# Tuning an antibody against a Blastopirellula BON domain-containing protein

The target, a BON domain-containing protein from Blastopirellula: MNQADYSANVERALASNPHFAGRTLRFEQEQDRIVLKGSVASFFHKQMAQEALRQAGVDQIENQLEVNWA

The starting antibody Fv, numbered sequentially along each chain: VH: QVQLVQSGAEVKKPGASVKVSCKASGYTFEGSVINWVRQAPGQGLEWMGWIYPVLSLTNYAQKVQGRVTMTADTSTSTAYMDLRSLRSDDTAVYYCARIDLDVPDEGFDVWGQGTTVTVSS VL: DIVMTQTPLSLSVTPGQPASISCKSSQSVVQDNGGYLLYWYLQKPGQPPQLLIYKVSNRFSGVPDRFSGSGSGTDFTLKISRVEAEDVGIYYCMQLNEVPYTFGQGTKVEIK

In silico complex, binder last:
């Protein structure tokens, strides 16, 4: 029940954010946390993605986003 | 020219609230994150949090969590910081400063002029 | 929280002489690509802080070349090769590696 709502909230936070449009961001749901993967353009976009998940109700985040300046 | 212009000085009593505004001009407000930094008299700089106006996405420093609300109005290019339950040690100059999301590596590149908030009984 | 420690806290400098300010972080401020999110600001009397140096060693637009930054790991330095009267104020280092973003205590630079 909460897991389906949890996944939908995470996808909304990542996919509909205009700063992440066109980027391949993904998450892996582990028993005690969400592992965030993919690449972003800057340190601040990395921090934004983490905060977006936190505001969607994700308490335990491992942020593995790579900062790749194109 | 890029500017952040803040609202005027405020004098408050303990227990009151204050709302400081920060109006942006000369750039696309939606392309930035607004940070709030305060400085008590004779003291250093203390970060309070940031807001990304487009999504009203915020991050607050733990020390002010629960007492602060940061908001923004993209139609007026204005960010706001509302600090509640004021105490005398909230007396400070409050600054807004931007991170430009086109060049975020430059950090806080533009600052407002500061807003003095005095909390006295 | 990353604690930023500046030394000295106060400098009195003869005009034209060099000045050097140290900033030490309690933990690494390095991002994934090996750059350091370490910044220097000057707050002139009665003014807001202004950016001098971003990411350790990059001078912000309009900053004179007598200002230079260096360092790695947890140890960083701001140098002013020849201090001028307009350089008076309080210098702060800051990290953006993680929230809360934190500043050093400040170094007051005066002309004697």
């Amino acid at each position: 029940m909460n897991q389906a709502d949890y996944s939908a909230n995470v996808e909304r936070a990542l996919a509909s954010n205009p700063h992440f449009a066109g980027r391949t961001l993904r998450f892996e749901q582990e028993q005690d946390r969400i592992v965030l993967k993919g690449s972003v353009a800057s340190f601040f976009h990395k921090q934004m993605a983490q905060e977006a998940l936190r505001q969607a109700g994700v308490d335990q985040i491992e942020n593995q986003l790579e900062v790749n300046w194109a | 020219q890029v500017q952040l212009v803040q609202s005027g000085a405020e004098v408050k009593k303990p227990g009151a609230s204050v709302k400081v505004s920060c109006k942006a001009s000369g750039y696309t407000f939606e392309g930035s994150v607004i940070n709030w930094v305060r400085q008590a008299p004779g003291q250093g700089l203390e970060w309070m949090g940031w807001i990304y106006p487009v999504l009203s996405l915020t991050n607050y420093a733990q020390k002010v969590q629960g007492r602060v609300t940061m908001t923004a109005d993209t139609s007026t290019s204005t960010a706001y910081m509302d600090l509640r339950s004021l105490r005398s040690d909230d007396t400070a100059v409050y600054y807004c400063a931007r991170i430009d999301l086109d060049v975020p590596d430059e950090g806080f590149d533009v600052w407002g002029q500061g807003t003095t908030v005095t909390v006295s009984s | 929280d990353i604690v930023m420690t500046q030394t000295p806290l106060s400098l009195s400098v003869t005009p034209g002489q060099p000045a050097s300010i140290s900033c030490k972080s309690s933990q690494s401020v390095v991002q994934d690509n090996g750059g350091y999110l370490l910044y220097w600001y000057l707050q002139k009397p009665g003014q807001p802080p202004q950016l001098l140096i971003y990411k350790v060693s990059n001078r912000f637009s309009g900053v004179p070349d007598r200002f230079s930054g260096s360092g790695s790991g947890t140890d960083f330095t701001l140098k002013i090769s020849r201090v001028e009267a307009e350089d008076v104020g309080i210098y702060y280092c800051m990290q953006l590696n993680e929230v809360p973003y934190t500043f050093g205590q400040g170094t007051k630079v005066e002309i004697k």

All structures and binding effects here are computed predictions, not measurements.

## 1. Heavy L57R + P104M

Does heavy L57R + P104M improve predicted binding? No, it is far worse than the starting design, which remains the parent, the best design so far.

Heavy L57 in CDR-H2 rests against the target's helical E51, A52 and Q55, while heavy P104 in CDR-H3 meets target S42. The variant has no reliable pose. Arginine may crowd the helix, or losing proline may loosen the loop.

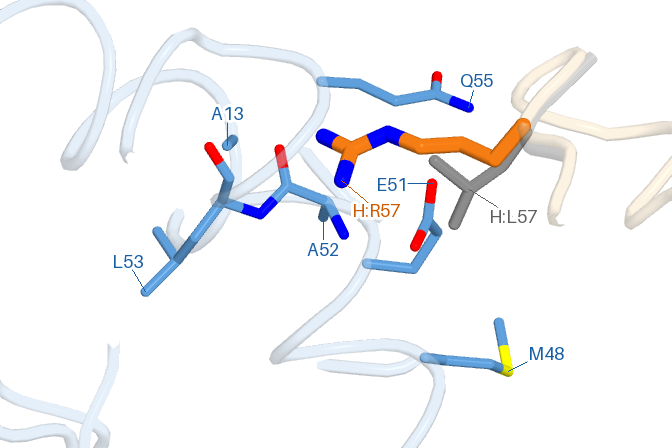
Heavy L57R, overlaid on the parent's pose near target E51, A52 and Q55, with the old side chain gray, the new one orange and target residues blue. Here and below, any dashes link polar atoms that lie close in one sampled model; the text goes by what most predictions agree on, which may be fewer bonds.

## 2. Light Y101D

True or false: light Y101D strengthens predicted binding. False; it gets weaker, and the parent stays.

Light Y101 in CDR-L3 lies against target Q47 and hydrogen-bonds to it. The variant cannot be placed with confidence, but a short, charged aspartate probably makes a poor substitute for that broad ring.

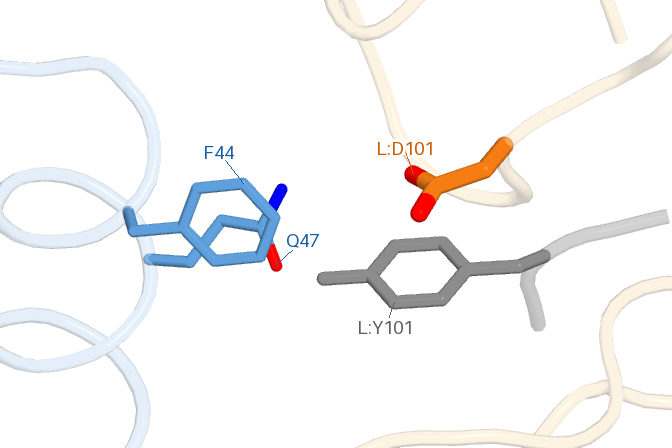
Light Y101D beside target F44 and Q47.

## 3. Heavy I99V + light Y101H

Is heavy I99V + light Y101H predicted to improve on the parent? Yes, and both mutations carry forward.

In CDR-H3, the smaller heavy V99 keeps isoleucine's contact with target F44. Light H101 gives up target Q47 and only grazes F44. Nearby, heavy V33 moves from target F44 to M48, and heavy Y52 switches its hydrogen bond from target H19 to N17. This resettling may explain the gain, but neither mutation can be credited alone.

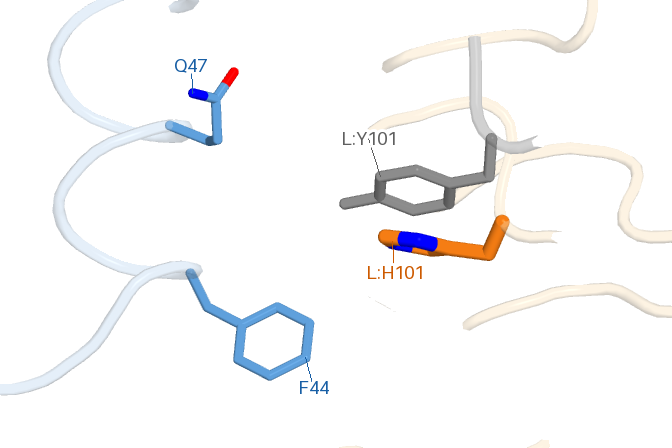
Light Y101H beside target F44 and Q47.

## 4. Heavy L101Y + light N33F

Should we expect heavy L101Y + light N33F to leave binding intact or change it? Change it, much for the worse, so the pair is dropped.

Heavy L101 in CDR-H3 nestles against target H45 and M48, and light N33 in CDR-L1 brushes target V67. Either aromatic replacement may be too bulky, though without a trustworthy pose that is a guess.

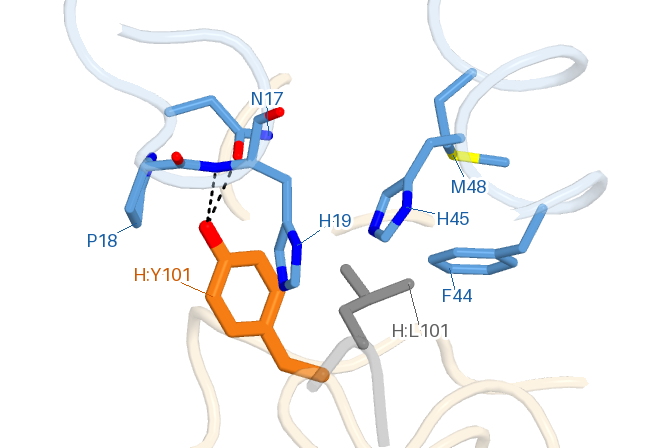
Heavy L101Y among target H19, F44, H45 and M48.

## 5. Heavy L55F + S56T

Which way does heavy L55F + S56T shift predicted affinity? Downward, so the parent stands.

Both CDR-H2 positions begin with only glancing contacts. Heavy F55 now leans on target N17, and heavy T56 makes a backbone hydrogen bond to target Q55. However, heavy T58 loses its own bond to Q55, and heavy V33 and P104 lose packing against target M48 and F44, respectively. Those losses may outweigh the additions.

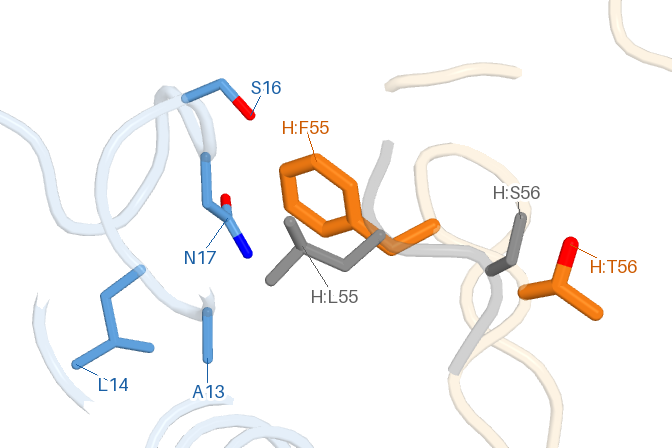
Heavy L55F + S56T near target A13, L14 and N17.

## 6. Heavy E106D

Does heavy E106D make the antibody bind better? Yes, predicted binding goes up, and this becomes the parent.

Heavy E106 in CDR-H3 has no lasting target contact. Aspartate, one carbon shorter, hydrogen-bonds to target S42 and the backbone of F43 and F44, and packs against all three. Heavy V33, W50 and F108 also gain contact with F44. A target helix begins here, so the carboxylate probably caps its exposed backbone NH groups. With charge unchanged, reach seems to be what matters.

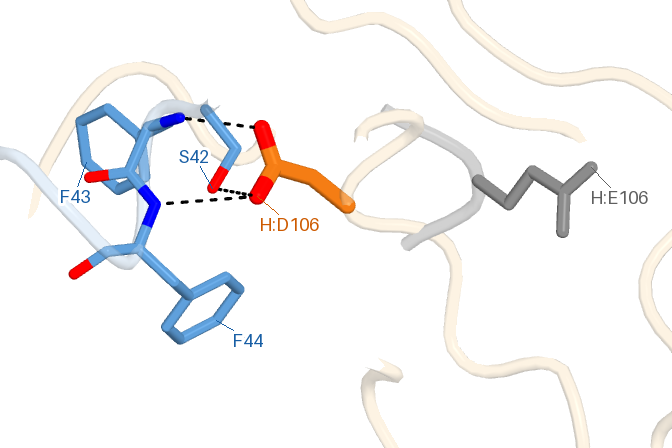
Heavy E106D at target S42, F43 and F44, with the old binder overlaid on the new pose.

## 7. Light D32S + G35D

True or false: light D32S + G35D strengthens modelled binding. True, it improves, and both mutations are kept.

In CDR-L1, light D32 skims target K46 and light G35 skims target W69. Neither replacement holds a steady contact. Target W69 trades light L37 and K55 for heavy P104, but the contacts do not clearly explain the gain.

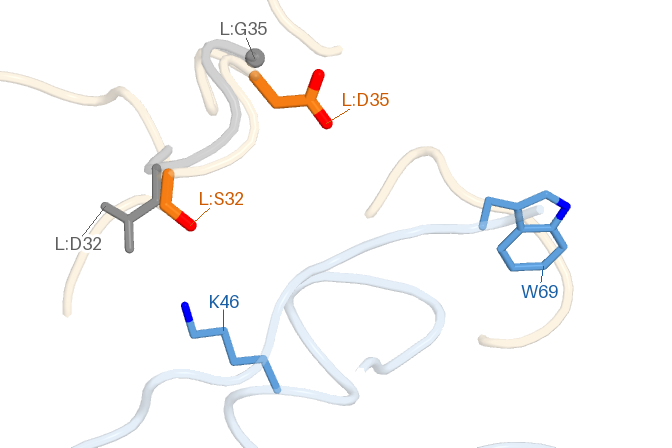
Light D32S + G35D near target K46 and W69.

## 8. Heavy S56R + P104L

Is heavy S56R + P104L a predicted improvement? No, it is a large step backward and is discarded.

Heavy R56, like the serine, hardly reaches target Q55. Heavy L104 lies against target A41 and S42, whereas proline met W69. Meanwhile, heavy D106 loses its hydrogen bonds to target S42 and F43. Proline may hold CDR-H3 in shape for those bonds, although both trials that remove it include a second mutation.

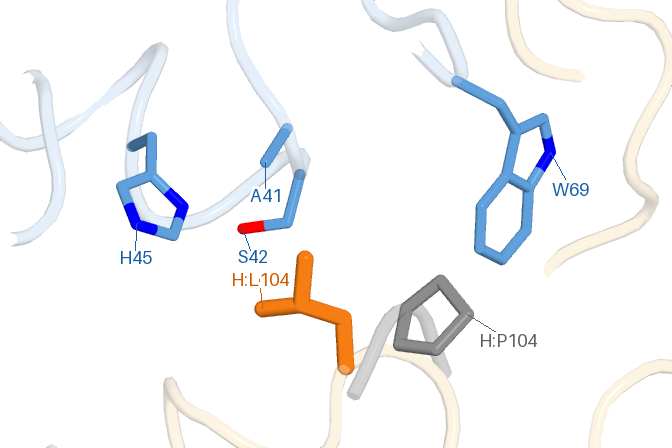
Heavy P104L near target A41, S42 and W69.

## 9. Light V56A + V99T

Should light V56A + V99T preserve binding or alter it? Predicted binding stays about the same, and the parent is retained.

Light position 56 in CDR-L2 has no stable target contact with either side chain, and light position 99 in CDR-L3 only grazes target Q47 before and after. Both seem peripheral enough to tolerate modest changes.

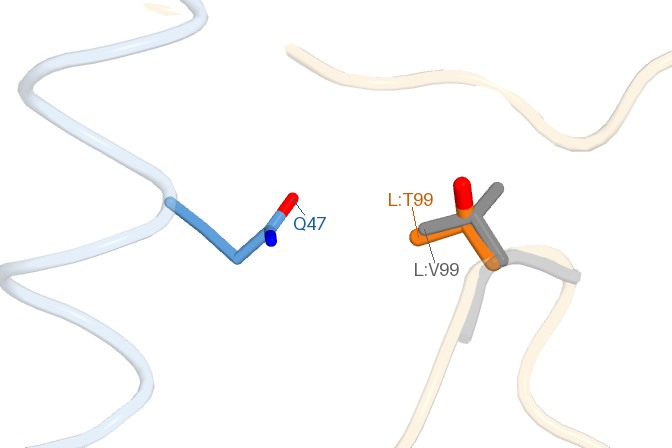
Light V99T beside target Q47.

## 10. Light L96I

In which direction does light L96I move predicted affinity? Neither; it is essentially unchanged, so the parent stays.

Light L96 in CDR-L3 touches target F44. Isoleucine reaches both F43 and F44, and light H101 gains a hydrogen bond to target Q47. The added contacts bring no clear benefit, and this aromatic patch appears to accept either hydrophobic isomer.

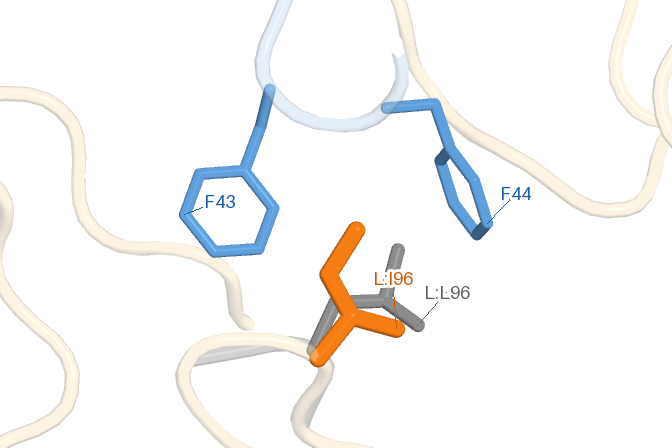
Light L96I beside target F43 and F44.

## 11. Light Q31E + L96I + H101Y

Does light Q31E + L96I + H101Y bind the target better? Yes, predicted binding rises, and all three mutations carry forward.

In CDR-L1, light Q31 only brushes target F43 and K46, whereas glutamate packs against F43 and forms a salt bridge with K46. Light position 96 shifts from target F44 to F43, and light position 101 does the reverse. Charge pairing and the larger ring are plausible contributors, since L96I alone makes little difference.

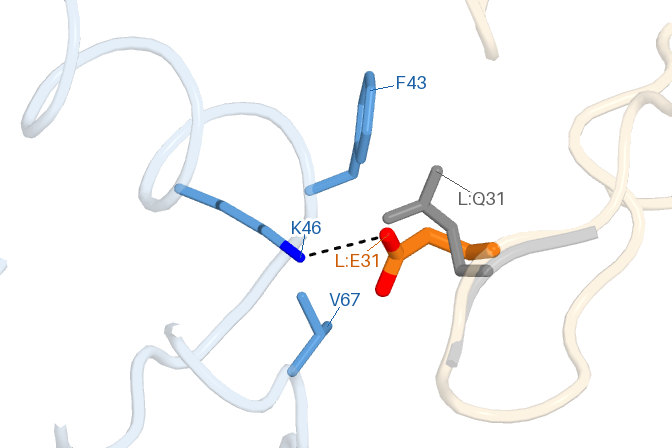
Light Q31E near target F43, K46 and V67.

## 12. Light Y101H

True or false: light Y101H strengthens this parent's predicted binding. False; it weakens, and tyrosine stays.

Tyrosine sits against target F44, while the smaller histidine only skims F43, F44 and Q47. Fuller aromatic packing seems preferable. Trial 3 may therefore have improved despite its histidine, though the surrounding sequence differs.

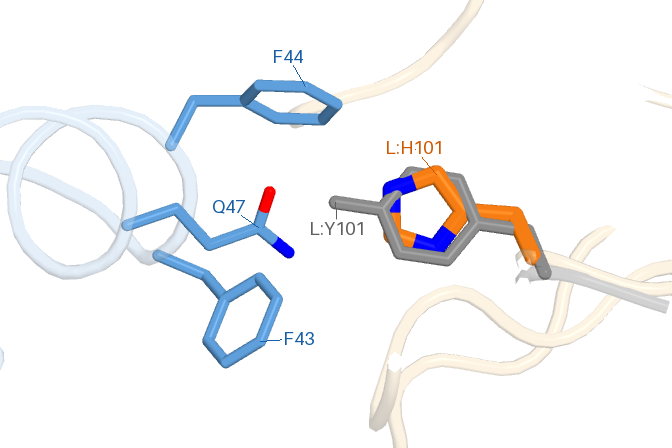
Light Y101H near target F43, F44 and Q47.

## 13. Light E31A + N97A

Is light E31A + N97A predicted to beat the parent? No, it is a step backward and is not kept.

Light A31 still touches target F43 but cannot form the salt bridge with K46. In CDR-L3, light A97 loses only a faint contact with F43. The missing charge pair is the likelier cause, though the trial does not separate the two.

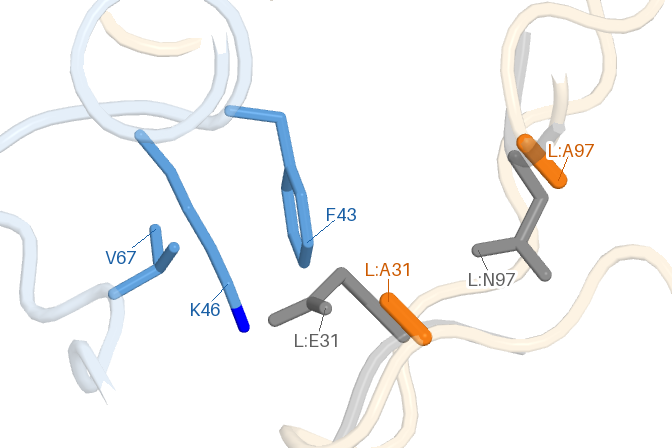
Light E31A + N97A near target F43, K46 and V67.

## 14. Light V99T

Should we expect light V99T alone to leave binding intact or change it? Leave it intact, by prediction, and the parent remains.

Neither valine nor the similarly shaped, more polar threonine keeps contact with the target, consistent with trial 9.

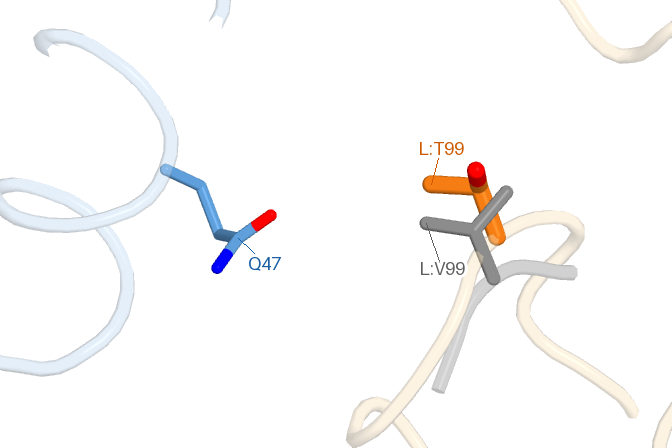
Light V99T with target Q47.

## 15. Heavy V33I

Which way does heavy V33I shift computed affinity? Neither way appreciably, so valine stays.

Heavy V33 in CDR-H1 rests on target F44. Isoleucine keeps that contact and extends to M48. There seems to be room for an extra carbon, but little reward.

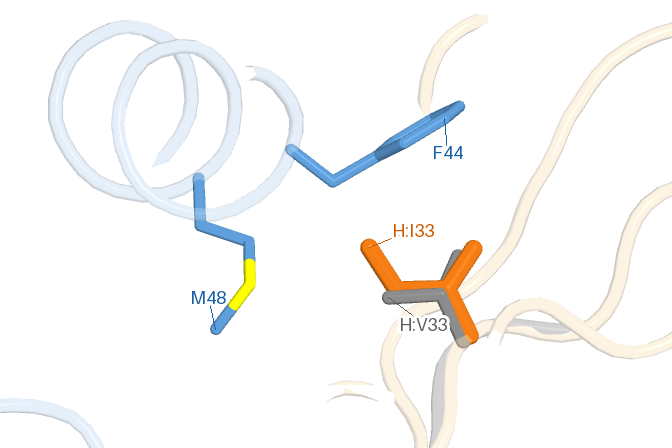
Heavy V33I beside target F44 and M48.

## What the target wants

The best design overall comes from trial 11: VH: QVQLVQSGAEVKKPGASVKVSCKASGYTFEGSVINWVRQAPGQGLEWMGWIYPVLSLTNYAQKVQGRVTMTADTSTSTAYMDLRSLRSDDTAVYYCARVDLDVPDDGFDVWGQGTTVTVSS VL: DIVMTQTPLSLSVTPGQPASISCKSSQSVVESNGDYLLYWYLQKPGQPPQLLIYKVSNRFSGVPDRFSGSGSGTDFTLKISRVEAEDVGIYYCMQINEVPYTFGQGTKVEIK

It carries heavy I99V + E106D and light Q31E + D32S + G35D + L96I. Its interface is confidently modelled, and its predicted binding is far better than the starting design's.

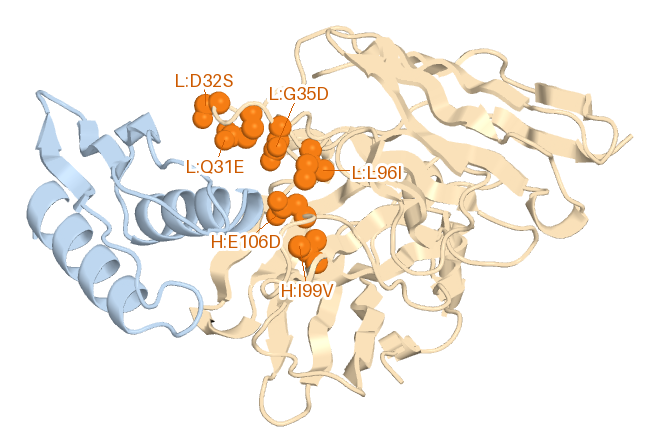
The final complex, with the target pale blue, the binder pale orange and side chains that differ from the start as orange spheres.

The predictions favor hydrophobic cover for the target's two adjacent phenylalanines: light L37 and I96 on F43, and heavy V33, W50 and V99 plus light Y101 on F44. Heavy W50, Y52, L57 and L101 extend that cover over target M48.

They also favor two well-placed acids. A short aspartate at heavy 106 bonds to the start of the target helix, and, on less direct evidence, a glutamate at light 31 helps by pairing with target K46.

They disfavor aspartate or histidine in place of light Y101. Paired mutations also suggest caution about replacing heavy P104 or adding bulk at heavy 55, 56, 57 and 101 or light 33, even when doing so creates new contacts.